Side-chain swaps in a nanobody against HypA

The target is the hydrogenase nickel incorporation protein HypA, from the Terrabacteria group.

Target sequence: MHEAGLARDLISKAEDLAIADGARRVTAVTVRIGALANVTGEHLREHFAEEAKGTLAEGAVVEVVQGPDGEGALSDPYSMDLLLVGIEVEEGG

Starting nanobody, numbered sequentially rather than by an antibody scheme: QVQLVESGGGLVQAGGSLRLSCAASGSIVRFRWIGWYRQAPGKQRELVAAIEPDGSTDYADSVKGRFTLSRDNAKNTVYLQMNSLKPEDTAVYYCNVLSVTEYWGQGTQVTVSS

Modelled complex:
Amino acid sequence: MHEAGLARDLISKAEDLAIADGARRVTAVTVRIGALANVTGEHLREHFAEEAKGTLAEGAVVEVVQGPDGEGALSDPYSMDLLLVGIEVEEGG
Amino acid sequence: QVQLVESGGGLVQAGGSLRLSCAASGSIVRFRWIGWYRQAPGKQRELVAAIEPDGSTDYADSVKGRFTLSRDNAKNTVYLQMNSLKPEDTAVYYCNVLSVTEYWGQGTQVTVSS
């Protein structure tokens, strides 16, 4: 439930970026998972794959990067967040 | 791997302005979260400003209203316009992709004299 909503938000942002660029579809997304976000990359990938069906991001590869932990998490304003930090697209014809 | 090079630092009097540049080799600055960080001697590196792929910007409270991020996709470059500089802004400034935690360039020194 929580992860499905997060996946939908990521997909919506990725679609908006792709549409604004004139791209045909989203082929990959890069998601930064904050150390305190309590979400695993495996669960995120599962929900993303399901929620992406029928969207411009259908079939996109989900790349997961972990945010800083330990002392680094104290300085990370996004330690509790999932951030869409990059996308790759297929250019429009 | 994206390589980012910082430039534009220097010595400036309080109240002055500088514009820092973060130039990427490779093509993809428009689709990446880019952050500017700073580190003063004896302090931890802190995030100062970030620009999202959609152009939205976020700033630390200590610089809001004085610093402005912008992006030039044609030049694959992110700029940090720093106005109304204060001595406490003195630091080495770094840019980085938010998804990378271990690589840091040499940075660019900003020194603000009173």
């Amino acid at each position: 439930m929580h992860e499905a909503g997060l996946a939908r938000d990521l997909i919506s942002k990725a679609e908006d970026l792709a549409i604004a660029d004139g791209a045909r579809r989203v082929t990959a997304v890069t998601v930064r998972i904050g150390a305190l976000a309590n979400v695993t990359g495996e669960h995120l990938r599962e929900h993303f794959a399901e929620e992406a069906k029928g969207t411009l991001a259908e079939g996109a590869v989900v790349e997961v990067v972990q945010g800083p932990d330990g002392e680094g998490a104290l300085s990370d304003p996004y330690s509790m967040d999932l951030l869409l930090v990059g996308i790759e697209v297929e250019e429009g014809g | 791997q994206v390589q980012l090079v910082e430039s534009g630092g220097g010595l400036v009097q309080a109240g002055g302005s500088l514009r820092l540049s973060c130039a990427a080799s490779g093509s993809i600055v428009r689709f990446r979260w880019i952050g500017w960080y700073r580190q003063a001697p004896g302090k931890q590196r802190e995030l100062v400003a970030a620009i999202e792929p959609d152009g939205s910007t976020d700033y630390a409270d200590s610089v809001k209203g004085r610093f402005t991020l912008s992006r030039d996709n044609a030049k694959n470059t992110v700029y940090l316009q720093m106005n109304s500089l204060k001595p406490e802004d003195t630091a080495v400034y770094y840019c980085n992709v938010l998804s990378v935690t271990e690589y840091w360039g040499q940075g660019t020194q900003v020194t603000v004299s009173s």

All structures and outcomes here are computed predictions, and no binding has been measured.

1. R32Y, in CDR1, brings a predicted gain and gives the new working design. The binder's arginine lies against target Gly86 and hydrogen-bonds to the Ile87 backbone. Tyrosine keeps the Gly86 contact but bonds to Glu88 instead, so a ring with a polar tip may suit this strand better.

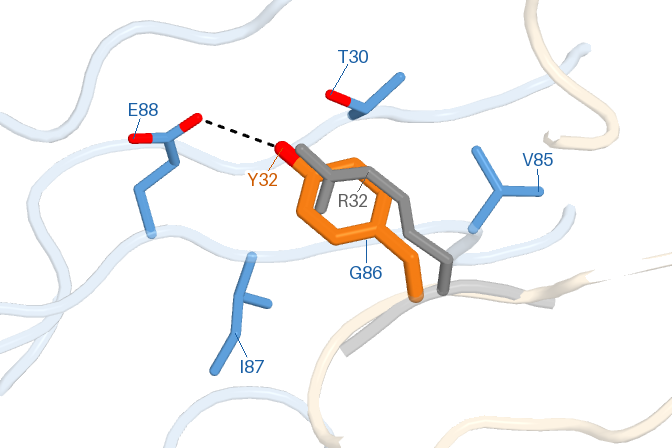
R32Y, with the old side chain gray, the new one orange and target residues, including Gly86, Ile87 and Glu88, blue. The close-ups each come from a single predicted structure, whose polar contacts are dashed; only those that persist from model to model count as bonds in the text.

2. V29T/L98W sends computed binding up sharply, and both swaps are kept. In CDR1, Val29 has no lasting partner, whereas threonine meets target Gly86, Ile87 and Glu88. In CDR3, Leu98 touches target Arg32, Tyr78 and Val85; tryptophan covers Thr30, Val65 and Val85 and hydrogen-bonds to the Val85 backbone. The binder resettles, and its Arg30 backbone bonds to target Ile87 and Glu88. A closer fit along the strand probably helps, though neither swap can be credited alone.

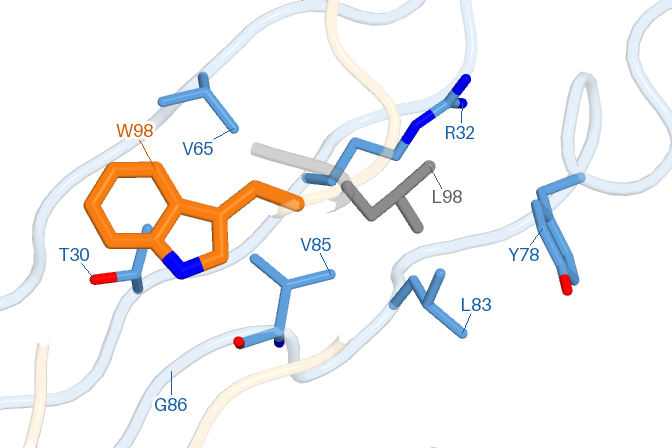
L98W among target Thr30, Arg32, Val65, Tyr78 and Val85.

3. D54G, in CDR2, ranks far lower. Aspartate and glycine alike only graze target Leu17, so direct contacts explain little. Binder Phe31 loses target Leu17 and binder Pro53 trades Val85 for Leu17, hinting that aspartate matters indirectly.

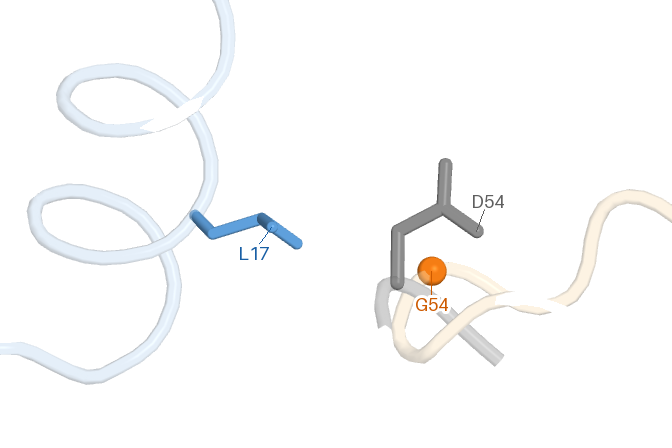
D54G beside target Leu17.

4. E52F/V100P leaves computed binding about level and is not adopted. In CDR2, phenylalanine reaches target Tyr78 and Leu83, where glutamate has no regular partner. CDR3 position 100 moves from target Val65 to Glu63. The binder repositions and loses the Arg30 backbone bonds, which may cancel any benefit of the new hydrophobic contacts.

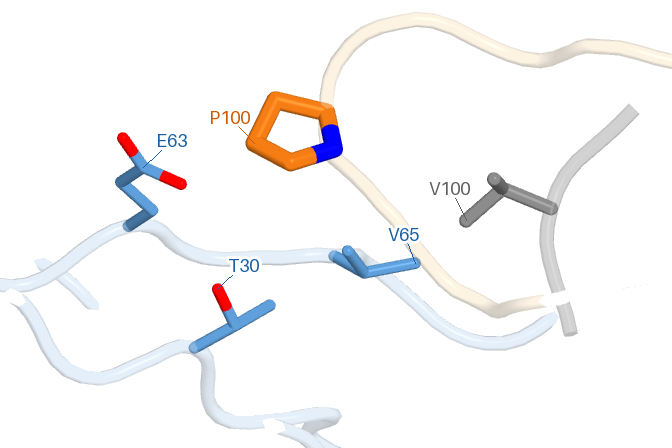
V100P near target Thr30, Glu63 and Val65, with the old binder overlaid on the new pose.

5. I28V/A50I comes out far behind in the prediction. Ile28 in CDR1 and Ala50 in CDR2 only brush target Glu88 and Tyr78, respectively. With one shortened and the other enlarged, the binder cannot be placed reliably, so contacts offer no explanation.

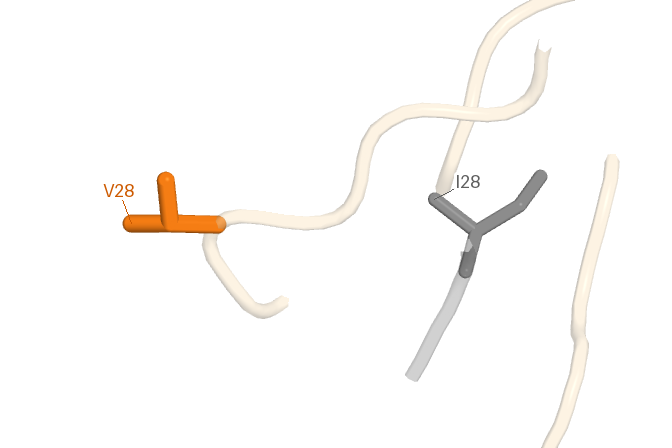
I28V overlaid on the earlier pose, with no target residue near enough to draw.

6. W98Q/V100L makes a poorer predicted binder. Glutamine keeps target Val85 but lacks tryptophan's bond to its backbone and its reach to Thr30 and Val65. Leucine at 100 meets target Thr30 instead of Val65, and the binder's Arg30 backbone bonds disappear. Losing the broad indole ring is a plausible cause, although the trial does not isolate it.

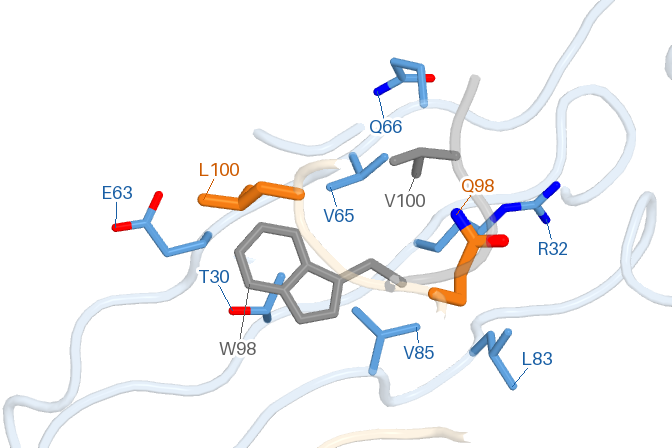
W98Q/V100L with target Thr30, Val65 and Val85.

7. With R30K, computed binding goes down. Lysine preserves the salt bridges to target Asp21 and Glu91 and the backbone pairing with Ile87, but gives up Glu88. Binder Trp98 also loses its bond to target Val85. Positive charge alone seems insufficient to replace arginine here.

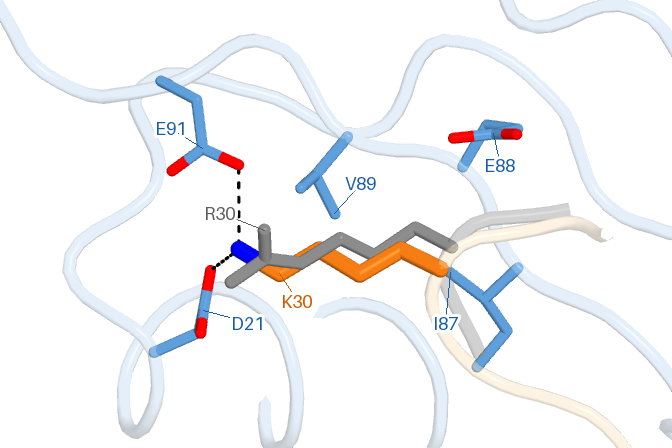
R30K with target Asp21, Ile87, Glu88 and Glu91.

8. D54S/V100A ranks lower than the working design. Serine, like aspartate, skims target Leu17, while alanine only brushes Glu63 and the Val65 on which valine rests. Binder Trp98 again loses its hydrogen bond. Thinner CDR3 packing may contribute, but either swap could be responsible.

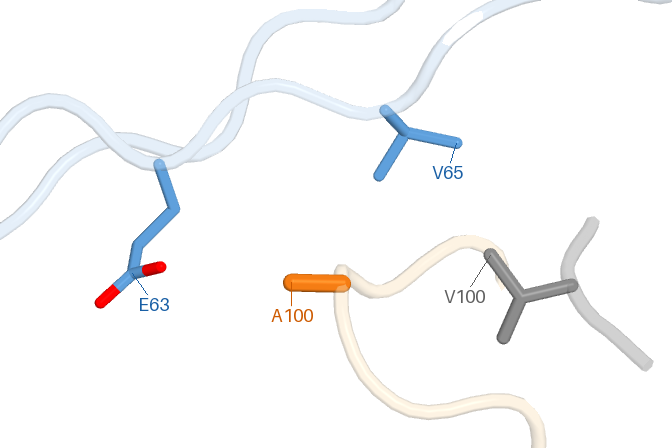
V100A near target Glu63 and Val65, with the old binder overlaid on the new pose.

9. T101N, in CDR3, produces a large predicted loss. Threonine rests against target Pro68, whereas the more polar asparagine just reaches Val65. Binder Thr29, Trp33 and Pro53 lose target Gly86, Leu83 and Ile87, respectively, while other CDR3 contacts form. These scattered changes do not clearly account for the size of the loss.

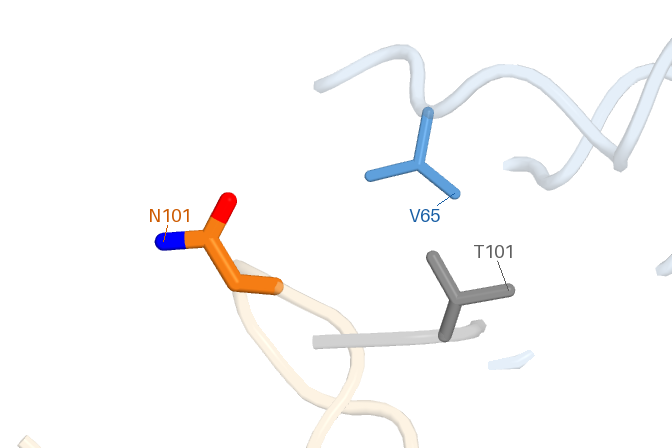
T101N near target Val65, with the old binder overlaid on the new pose.

10. P53M falls far behind in the prediction. This CDR2 proline sits against target Val85 and Ile87; methionine spreads over Leu17, Leu84, Val85 and Gly86. The binder moves, its Phe31 leaves target Leu17, and its Trp98 loses the Val85 bond. The longer, flexible side chain may win contacts by displacing its neighbors.

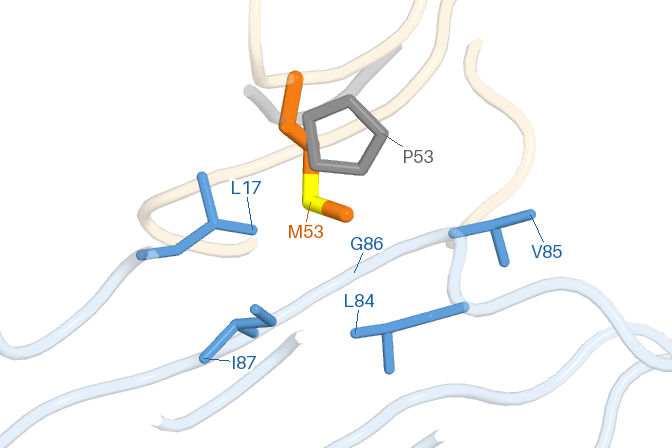
P53M with target Leu17 and Leu84 through Ile87.

11. F31I/T101H is a much poorer predicted binder. In the working design, Phe31 of CDR1 spans the target's helix (Leu17, Asp21) and strand (Ile87, Val89), pairing backbones with Ile87, while Thr101 meets target Pro68. The variant has no dependable placement. Isoleucine may fill the ring's space poorly, but the histidine could also be at fault.

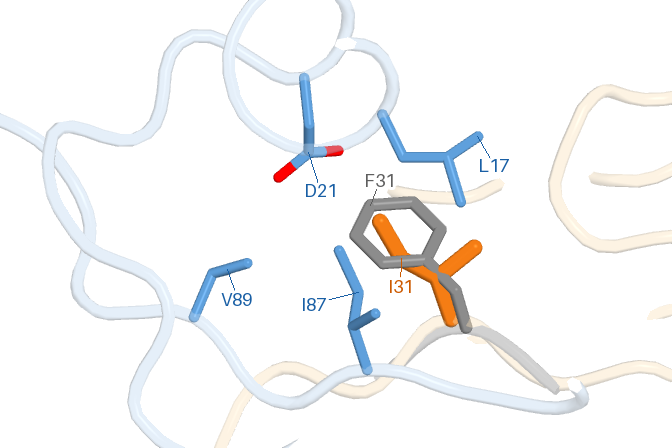
F31I among target Leu17, Asp21, Ile87 and Val89.

12. T29I drives computed binding steeply down. Threonine lies along target Gly86, Ile87 and Glu88, but isoleucine finds no stable partner. The binder shifts and its Arg30 backbone bonds break. Since valine also lacks a steady contact here, a small polar side chain appears to fit better than a purely hydrophobic one.

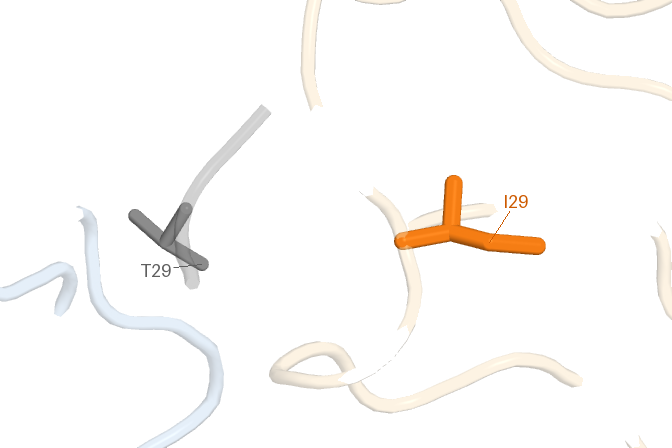
T29I, with the old binder overlaid on the new pose and no target residue near enough to draw.

13. I28V/Y32K ranks far lower. Lysine forms a salt bridge to target Glu88, where tyrosine now only skims Val85 and Gly86, and Val28 loses isoleucine's faint Glu88 contact. The binder moves and again forfeits the Arg30 backbone bonds, suggesting that a new charge pair does not make up for disturbed strand pairing.

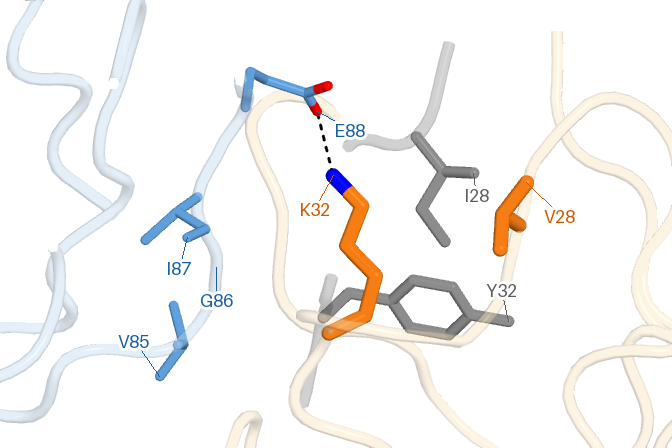
I28V/Y32K with target Val85 through Glu88.

14. F31L/Y32F brings a large predicted loss. Leucine removes the ring that bridges target Leu17 and Ile87, and phenylalanine removes the hydroxyl of the lightly engaged binder Tyr32. No trustworthy pose emerges. This fits a need for Phe31, though the paired swaps cannot establish it.

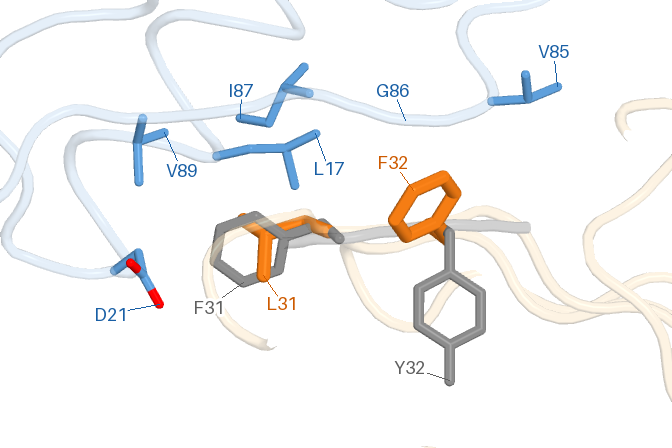
F31L/Y32F with target Leu17, Asp21, Gly86 and Ile87.

15. V100P/T101G comes out ahead in the prediction and becomes the working design. Valine and threonine rest on target Val65 and Pro68; proline only brushes Thr30 and Glu63, and glycine Val65. Neighboring binder Ser99, however, now lies against target Thr30 and hydrogen-bonds to it, while some CDR1 contacts lapse. Proline and glycine often favor turns, so the pair may reshape CDR3 to present that serine.

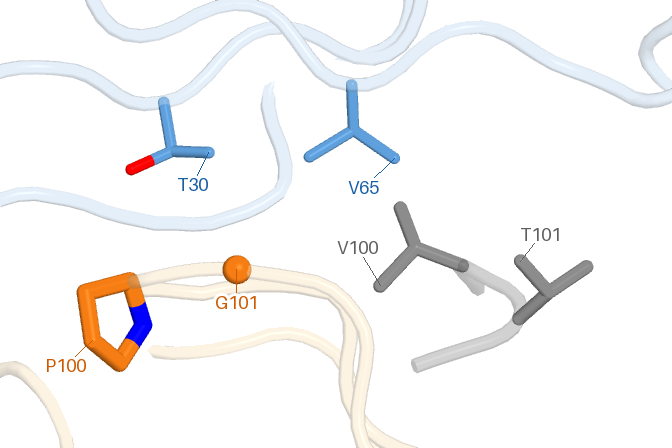
V100P/T101G near target Thr30 and Val65, with the old binder overlaid on the new pose.

16. With D54R/P100Y, computed binding drops sharply. Unlike aspartate, arginine presses against target Leu17 and Lys13, bringing positive charges together. Tyrosine, like proline, makes only glancing contacts, and binder Ser99 loses target Thr30. Charge repulsion and an altered turn are both plausible causes.

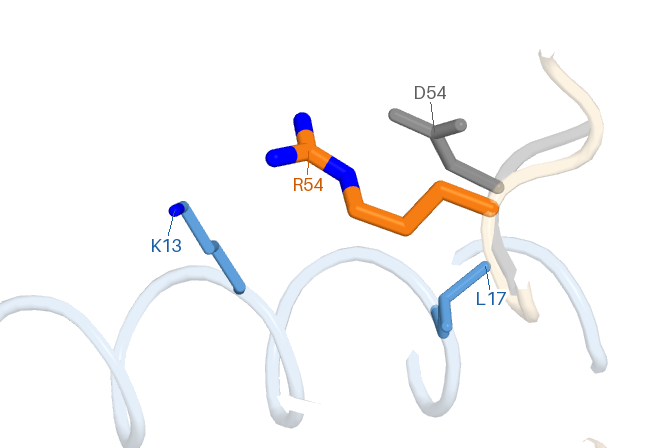
D54R beside target Lys13 and Leu17.

The best design is that of trial 15, carrying V29T/R32Y/L98W/V100P/T101G. It is a far better predicted binder than the start, with a confidently modelled interface.

Final sequence: QVQLVESGGGLVQAGGSLRLSCAASGSITRFYWIGWYRQAPGKQRELVAAIEPDGSTDYADSVKGRFTLSRDNAKNTVYLQMNSLKPEDTAVYYCNVWSPGEYWGQGTQVTVSS

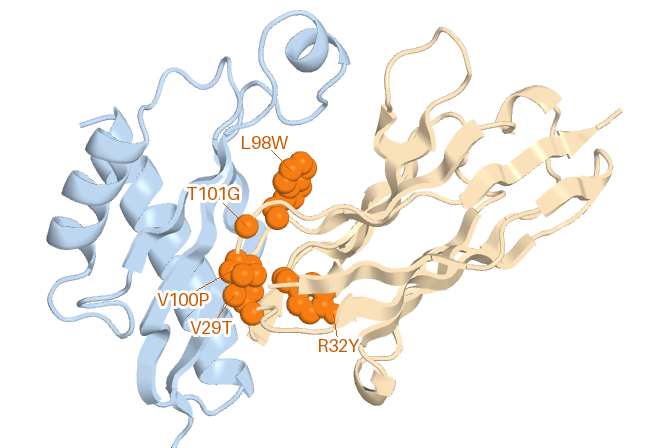
The final complex, with the target pale blue, the binder pale orange and side chains that differ from the start as orange spheres.

The predictions favor a binder whose CDR1 backbone pairs with the target strand from Val85 to Glu88, through Arg30, Phe31 and Trp33. They prefer a small polar threonine at 29 and arginine at 30, which bridges to target Asp21, and probably an aromatic ring at 31 between helix and strand. Binder Trp33 and framework Leu47 cover target Tyr78, and framework Gln44 bonds to target Glu71, though none of these is varied.

In CDR2, the predictions favor compact Pro53 and acidic Asp54. In CDR3, they favor a broad Trp98 over target Val65 and Val85, and a Pro100–Gly101 pair beside Ser99, although that evidence comes from paired swaps. They argue against isoleucine at 29, methionine at 53, asparagine at 101, and glycine or perhaps positive charge at 54. Added side-chain contacts bring no predicted gain in these trials when they come at the cost of hydrogen bonds to the target strand's backbone.